Engineer: A glutamate on one helix of our target, a DUF1330 domain-containing protein from Pseudomonadota, is hydrogen-bonded to our nanobody's CDR2 loop.

The target: MLKNKAAYLLFSFSQSENMKGFGTYARIADVILKKFGGELIIAGANASSISTFEGCWPAETGLSMIQFPSRQHLEDFWNCTEYQEIIEMRTNILKPNFTIGFSNK

The starting binder: QLQLVETGGGLVKPGGSLRLSCVVSGFSISTSVMAWVRQAPGKELEWVSSILQKSGFTYYEDSVKGRFTISTDNAKNTLYLQMSSLKPEDTAVYYCARAGGYDVSGGNYHWGQGTQVTVSS

Computed backbone of the complex, before any changes:
Amino acid sequence: MLKNKAAYLLFSFSQSENMKGFGTYARIADVILKKFGGELIIAGANASSISTFEGCWPAETGLSMIQFPSRQHLEDFWNCTEYQEIIEMRTNILKPNFTIGFSNK
Amino acid sequence: QLQLVETGGGLVKPGGSLRLSCVVSGFSISTSVMAWVRQAPGKELEWVSSILQKSGFTYYEDSVKGRFTISTDNAKNTLYLQMSSLKPEDTAVYYCARAGGYDVSGGNYHWGQGTQVTVSS
Repeated sequence: MLKNKAAYLLFSFSQSENMKGFGTYARIADVILKKFGGELIIAGANASSISTFEGCWPAETGLSMIQFPSRQHLEDFWNCTEYQEIIEMRTNILKPNFTIGFSNK
Repeated sequence: QLQLVETGGGLVKPGGSLRLSCVVSGFSISTSVMAWVRQAPGKELEWVSSILQKSGFTYYEDSVKGRFTISTDNAKNTLYLQMSSLKPEDTAVYYCARAGGYDVSGGNYHWGQGTQVTVSS
């Protein structure tokens, strides 16, 4: 059984009305993340499904989360040449609010 | 003035082979993400394959894996799709595109005019 704690890539974005090209990004990104054991566990929750209990959450801002087997897997995914090569395909369509990695201690 | 010109389509019997070419001018493909997409009659555009020129990795839609091969000749600024074991469901207009180079005004892929592939007995 894994002794490493799972790690999470949490990212928030504002959605563009023009999603042209996102399907191509999503297909390539899915193949890449699976090489590193990644699993998309929250797939772009739309803003209407997000409740703000404390603090501020920007209007029309979504949220996605990918689980990895370890912090090392997450960081290797993010830093691999393949993923870095396609990042702008995503950020031109889903404008990032933040992208962070964390693990539960 | 970006220009992508697809050639190599035609009529072929099931099980046959074709090699599509896409000659690019106006930008260098050597550092681009390049793609093939297709549209069958009455269907939406379907992604077929991509090549990430910086890393050299290639990606394929599941239905074409093992039958299609994407490649480039950077000296000729040309993208290829070698298709073998063709099936009637491969019938479509095939387009090449730069997938990773959206212009500022729309984030659009730039498409060529396409080349018709027809697989029929």

Analyst: Every structure and binding effect here is a computed prediction, not a measurement. Numbering is sequential along each chain, with no antibody scheme.

Engineer: Binder Gly100, in CDR3, grazes target Met89. Would p.Gly100Arg make a poorer binder?

Analyst: Yes, it is predicted to be poorer. No reliable pose emerges, so contacts cannot explain why.

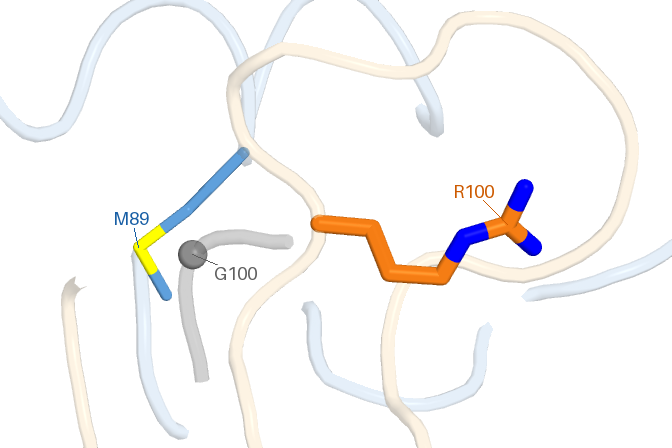
p.Gly100Arg near target Met89, with the old side chain gray, the new orange and target residues blue. In every panel, a dashed line is a polar contact in that particular model; the text follows the consensus of the predictions, so the two can differ.

Engineer: Binder Gln53, in CDR2, makes a backbone hydrogen bond to target Glu85. How does p.Gln53Gly plus p.Gly100Arg stack up against the running best?

Analyst: Ahead in predicted binding, so both stay. Gly53 keeps that bond, and Arg100 forms a salt bridge with target Glu88. Since arginine alone loses, trimming position 53 probably lets the binder accommodate it.

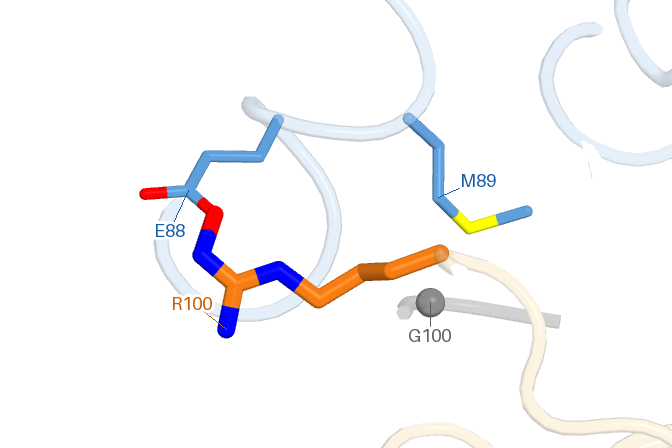
p.Gly100Arg near target Glu88 and Met89.

Engineer: Binder Ala99 rests against target Met89. Which way does p.Ala99Leu shift affinity?

Analyst: Upward in the prediction, and it carries forward. Leucine probably covers the greasy methionine more fully. Binder Tyr59 gains packing against target Glu82, although the Arg100 salt bridge disappears.

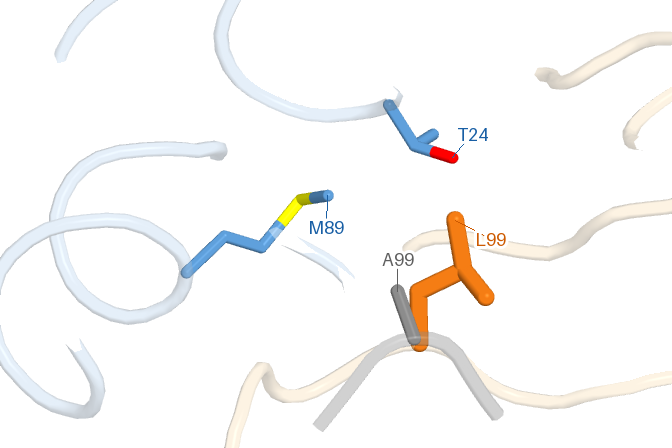
p.Ala99Leu near target Thr24 and Met89.

Engineer: Suppose p.Val33Ile, p.Ser50Gly, p.Tyr59Trp and p.Arg100Tyr were present. Val33 touches target Met89, Ser50 brushes target Ile28, and Arg100's backbone bonds to target Asn92. Tyr59 lies against target Ile28, Val31, Ile32 and Glu82, hydrogen-bonding the last. Would binding suffer?

Analyst: No, predicted binding is about the same, and none is kept. The pose shifts: Ile33 retains target Met89, Gly50 loses contact, and Trp59 keeps target Ile28 and Val31. Tyr100 hydrogen-bonds target Glu88 and meets Met89, which binder Leu99 releases. Gains and losses may cancel.

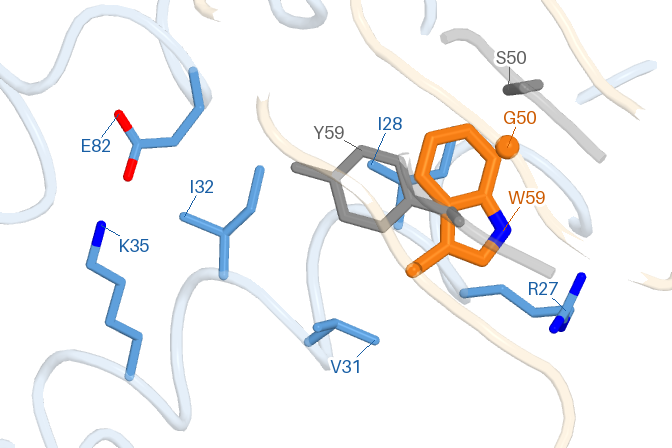
p.Tyr59Trp and p.Ser50Gly near target Ile28, Val31, Ile32 and Glu82.

Engineer: Binder Leu52 nestles against target Glu82, Glu85 and Ile86, and binder Leu99 against target Met89. How does p.Leu52Asn with p.Leu99Phe compare?

Analyst: Far behind in predicted binding, with no dependable pose. Asparagine may sacrifice nonpolar packing, or phenylalanine may crowd the methionine.

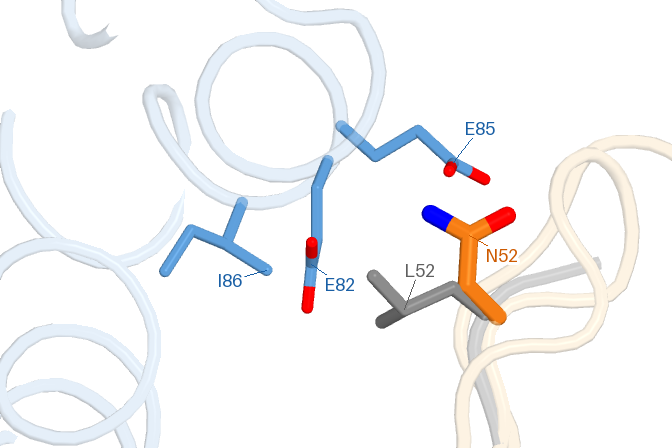
p.Leu52Asn overlaid on the earlier pose, near target Glu82, Glu85 and Ile86.

Engineer: Where does affinity go if p.Leu52Asn comes with p.Tyr59Lys, replacing the ring over target Ile28, Val31 and Ile32?

Analyst: Sharply downward, as modelled, and the binder's placement is uncertain. Both mutations put polar groups against nonpolar surface, so either could be responsible.

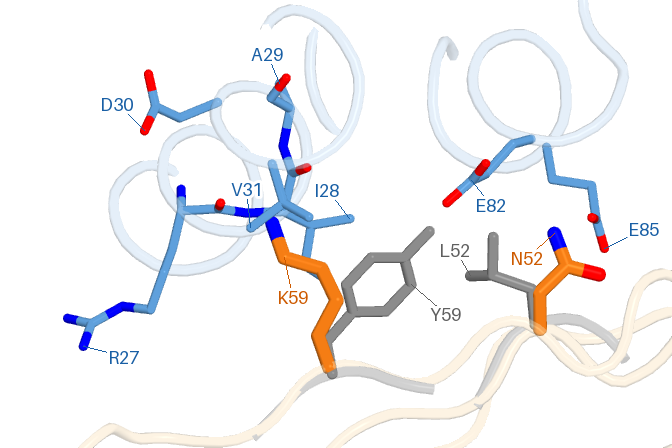
p.Tyr59Lys and p.Leu52Asn overlaid on the earlier pose, near target Ile28, Val31, Glu82 and Glu85.

Engineer: Binder Gly53 now only skims target Glu85. Would p.Gly53Lys weaken binding?

Analyst: Yes, greatly, the prediction says, and it gives no settled pose. As with glutamine, a long side chain here seems hard to accommodate when the binder carries Arg100.

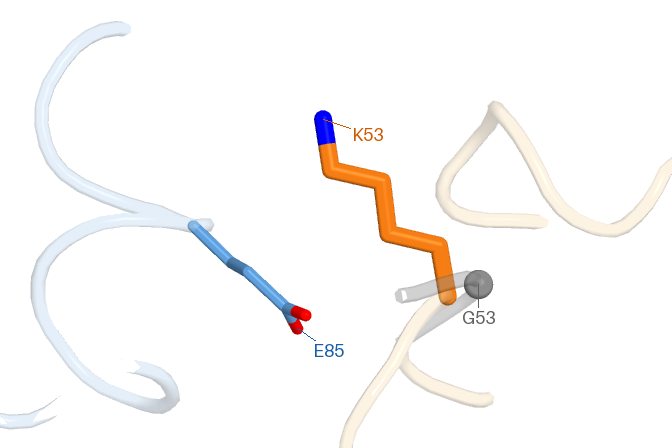
p.Gly53Lys near target Glu85.

Engineer: Binder Ser50 brushes target Ile28, while binder Lys54 leans on target Glu85 and gives it a backbone hydrogen bond. How does p.Ser50Trp with p.Lys54Tyr fare?

Analyst: Far behind the running best in computed binding. No trustworthy pose remains; the aromatic bulk may obstruct CDR2, but neither mutation is isolated.

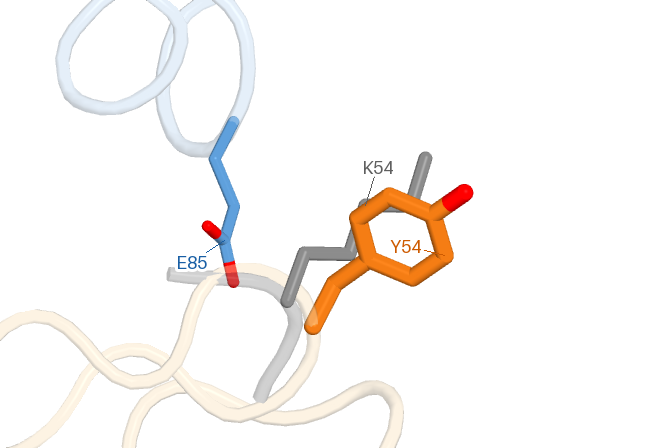
p.Lys54Tyr near target Glu85.

Engineer: Binder Ser55 hydrogen-bonds target Glu85 through backbone and side chain, and binder Phe57 covers target Glu82. Predict the affinity shift for p.Ser55Arg with p.Phe57Asp.

Analyst: A steep drop is expected, with the pose unresolved. Plausible causes are the lost hydroxyl and repulsion between Asp57 and target Glu82.

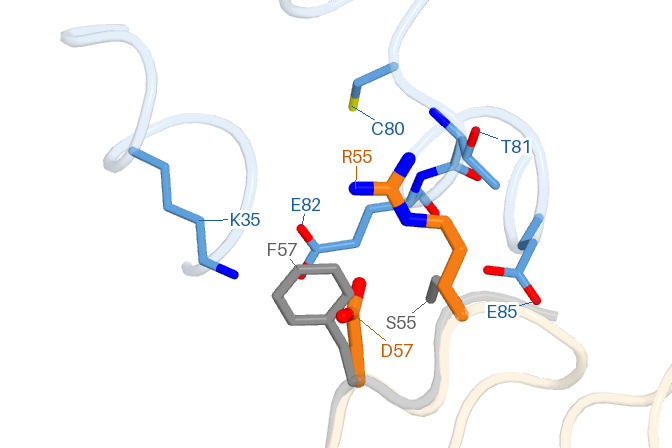
p.Ser55Arg and p.Phe57Asp overlaid on the earlier pose, near target Lys35, Thr81, Glu82 and Glu85.

Engineer: Suppose we had p.Gly53Arg, beside target Glu85, and p.Tyr102Gln, replacing a ring against target Asn18. A poorer binder?

Analyst: Yes, much poorer by prediction, without a convincing pose. That fits limited room at position 53, though Gln102 may contribute.

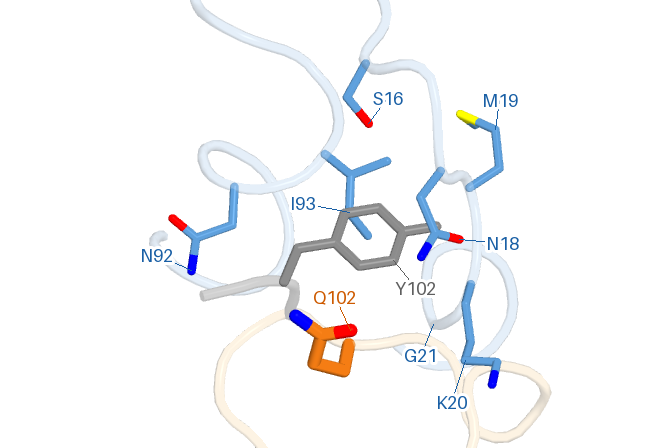
p.Tyr102Gln overlaid on the earlier pose, near target Asn18, Lys20 and Ile93.

Engineer: How does p.Tyr59Arg alone stack up, given the tyrosine's nonpolar contacts and hydrogen bond to target Glu82?

Analyst: Far behind in modelled binding, with no clear placement. Arginine could in principle pair with the glutamate, but the hydrophobic patch apparently prefers an aromatic ring.

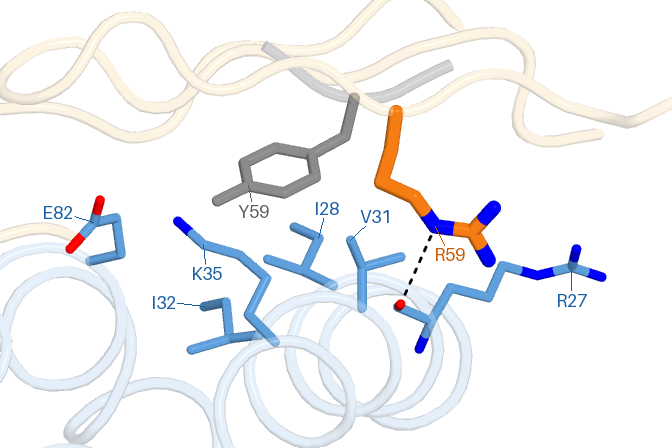
p.Tyr59Arg near target Ile28, Val31, Ile32 and Glu82.

Engineer: Next, p.Ser55Ala removes the hydroxyl bonded to target Glu85. Which way does affinity move?

Analyst: Far downward in the prediction, and no reliable pose survives. So small a change suggests that the hydroxyl's bond to the carboxylate helps anchor CDR2.

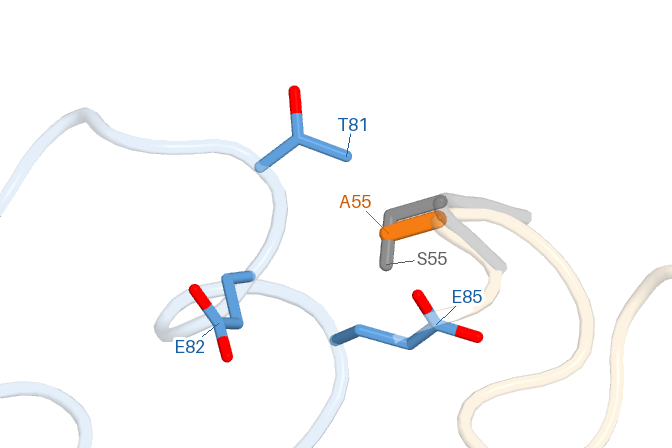
p.Ser55Ala near target Thr81, Glu82 and Glu85.

Engineer: Binder Asn108, in CDR3, lightly touches target Asn18 and Lys20. Would p.Asn108Thr hurt binding?

Analyst: No, it is predicted to be about as good, and is not kept. Thr108 makes no lasting contact, suggesting a peripheral position.

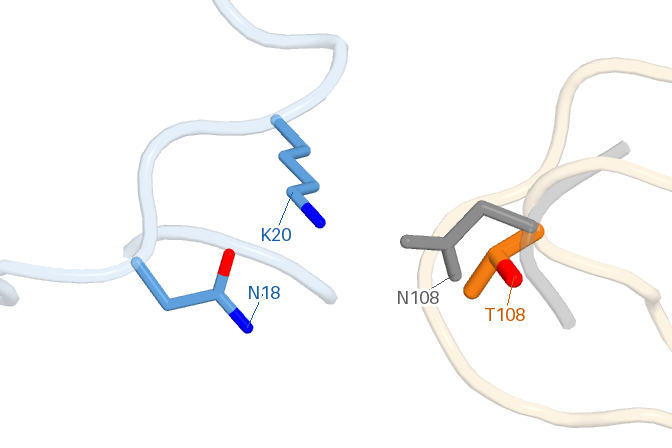
p.Asn108Thr near target Asn18 and Lys20.

Engineer: Binder Tyr102 rests on target Asn18, and binder Tyr109 grazes target Gly21. How does p.Tyr102Gly with p.Tyr109Arg compare with the running best?

Analyst: Ahead in predicted binding, and both stay. Gly102 skims target Lys20, Gly21 and Ile93, while Arg109 has no consistent target partner. The loop may settle more easily, but these contacts hardly explain the gain.

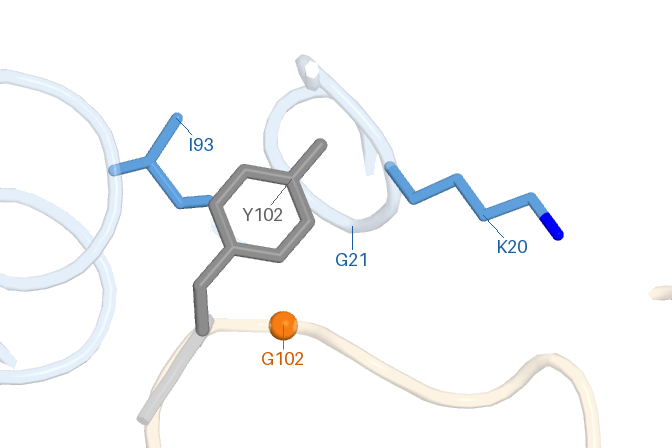
p.Tyr102Gly near target Lys20, Gly21 and Ile93, with the old binder overlaid on the new pose.

Engineer: Binder Ser105 just reaches target Lys20. Predict the direction for p.Ser105Pro.

Analyst: Upward; computed affinity rises, and proline stays. It makes no persistent contact, but binder Gly102 gains a backbone-to-backbone hydrogen bond with target Lys20, and binder Val104 rests against that lysine. Proline probably stiffens CDR3 in a useful shape.

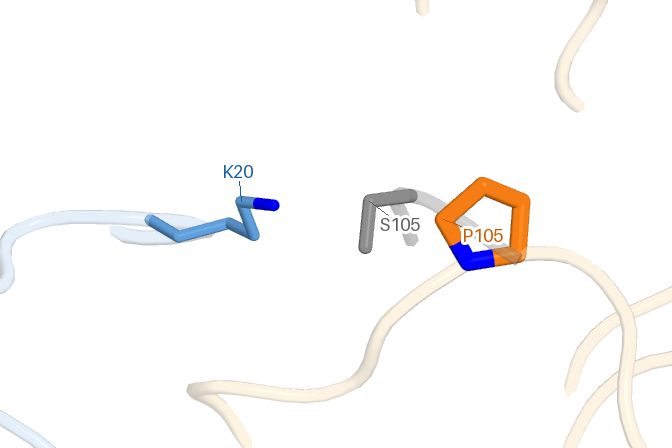
p.Ser105Pro near target Lys20.

Engineer: Suppose p.Leu52Gly removed the side chain touching target Glu82, Glu85 and Ile86. Would that variant bind more poorly?

Analyst: Yes, far more poorly in the prediction, with no dependable pose. Glycine may leave a cavity or loosen CDR2.

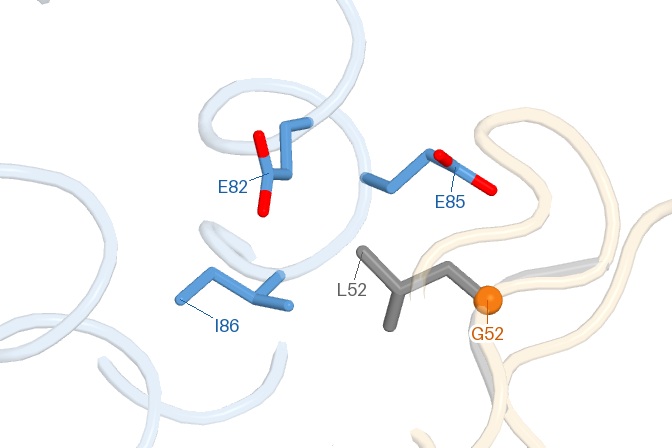
p.Leu52Gly overlaid on the earlier pose, near target Glu82, Glu85 and Ile86.

Engineer: How does p.Leu52Gly stack up alongside p.Ser28Thr, p.Val104Gly and p.Arg109Asp? Binder Val104 touches target Lys20; binder Ser28 and Arg109 have no stable target contact.

Analyst: Ahead in predicted binding, so all are kept. Gly52 grazes target Glu85, Gly104 grazes target Asn18, and binder Thr28 and Asp109 remain unengaged. Binder Val33 gains contact with target Glu85, and binder Ser55 with target Thr81 and Glu82. Meanwhile, binder Tyr59 releases target Glu82, and binder Gly102 loses its backbone bond. The accompanying mutations may let CDR2 reseat without leucine, but none earns individual credit.

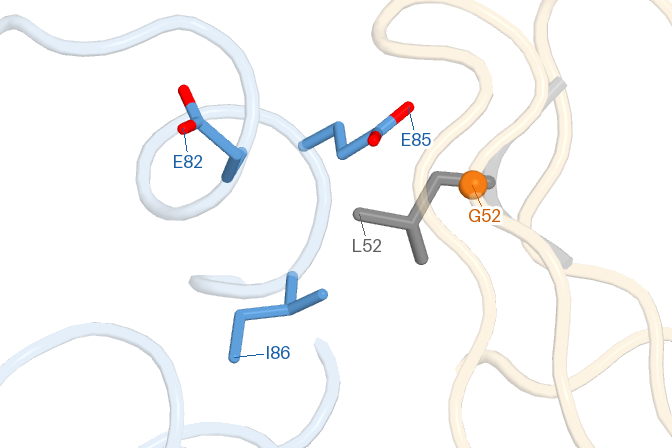
p.Leu52Gly near target Glu82, Glu85 and Ile86.

Engineer: Which design is best overall?

Analyst: That last variant, which has a confidently modelled interface and is predicted to bind far better than the start.

Its sequence: QLQLVETGGGLVKPGGSLRLSCVVSGFTISTSVMAWVRQAPGKELEWVSSIGGKSGFTYYEDSVKGRFTISTDNAKNTLYLQMSSLKPEDTAVYYCARLRGGDGPGGNDHWGQGTQVTVSS

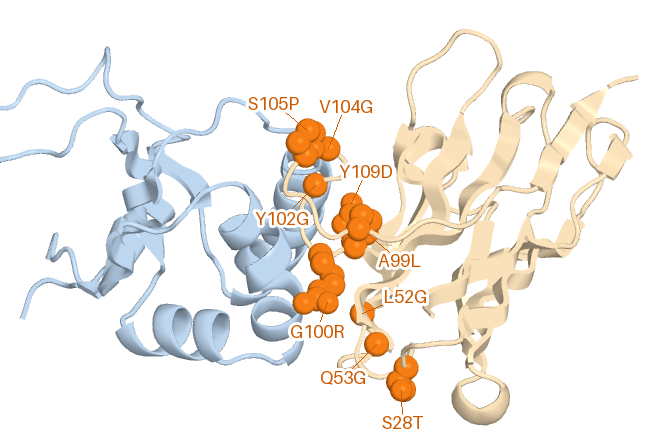
The final complex, with the target pale blue, the binder pale orange and side chains differing from the start as orange spheres.

Engineer: What does this target want from a binder?

Analyst: The predictions favor holding target Glu85 with the backbone of binder residues 53 to 55 and the Ser55 hydroxyl. They favor an aromatic ring at binder position 59 over target Ile28, Val31 and Ile32, leucine at 99 against target Met89, and arginine at 100 near target Glu88, provided 53 is glycine. Around these, binder Val33 meets target Glu85 and Met89, binder Trp47 meets target Thr24 and Arg27, and binder Phe57 meets target Lys35 and Glu82. Binder Asp103 touches target Lys20, and proline at 105 seems to help shape that loop.

They disfavor losing the Ser55 hydroxyl or placing long, positively charged side chains at binder positions 53 or 59, despite the nearby target glutamates. They also favor judging mutations in context: p.Gly100Arg and p.Leu52Gly each lower predicted binding alone, yet both belong to the best design.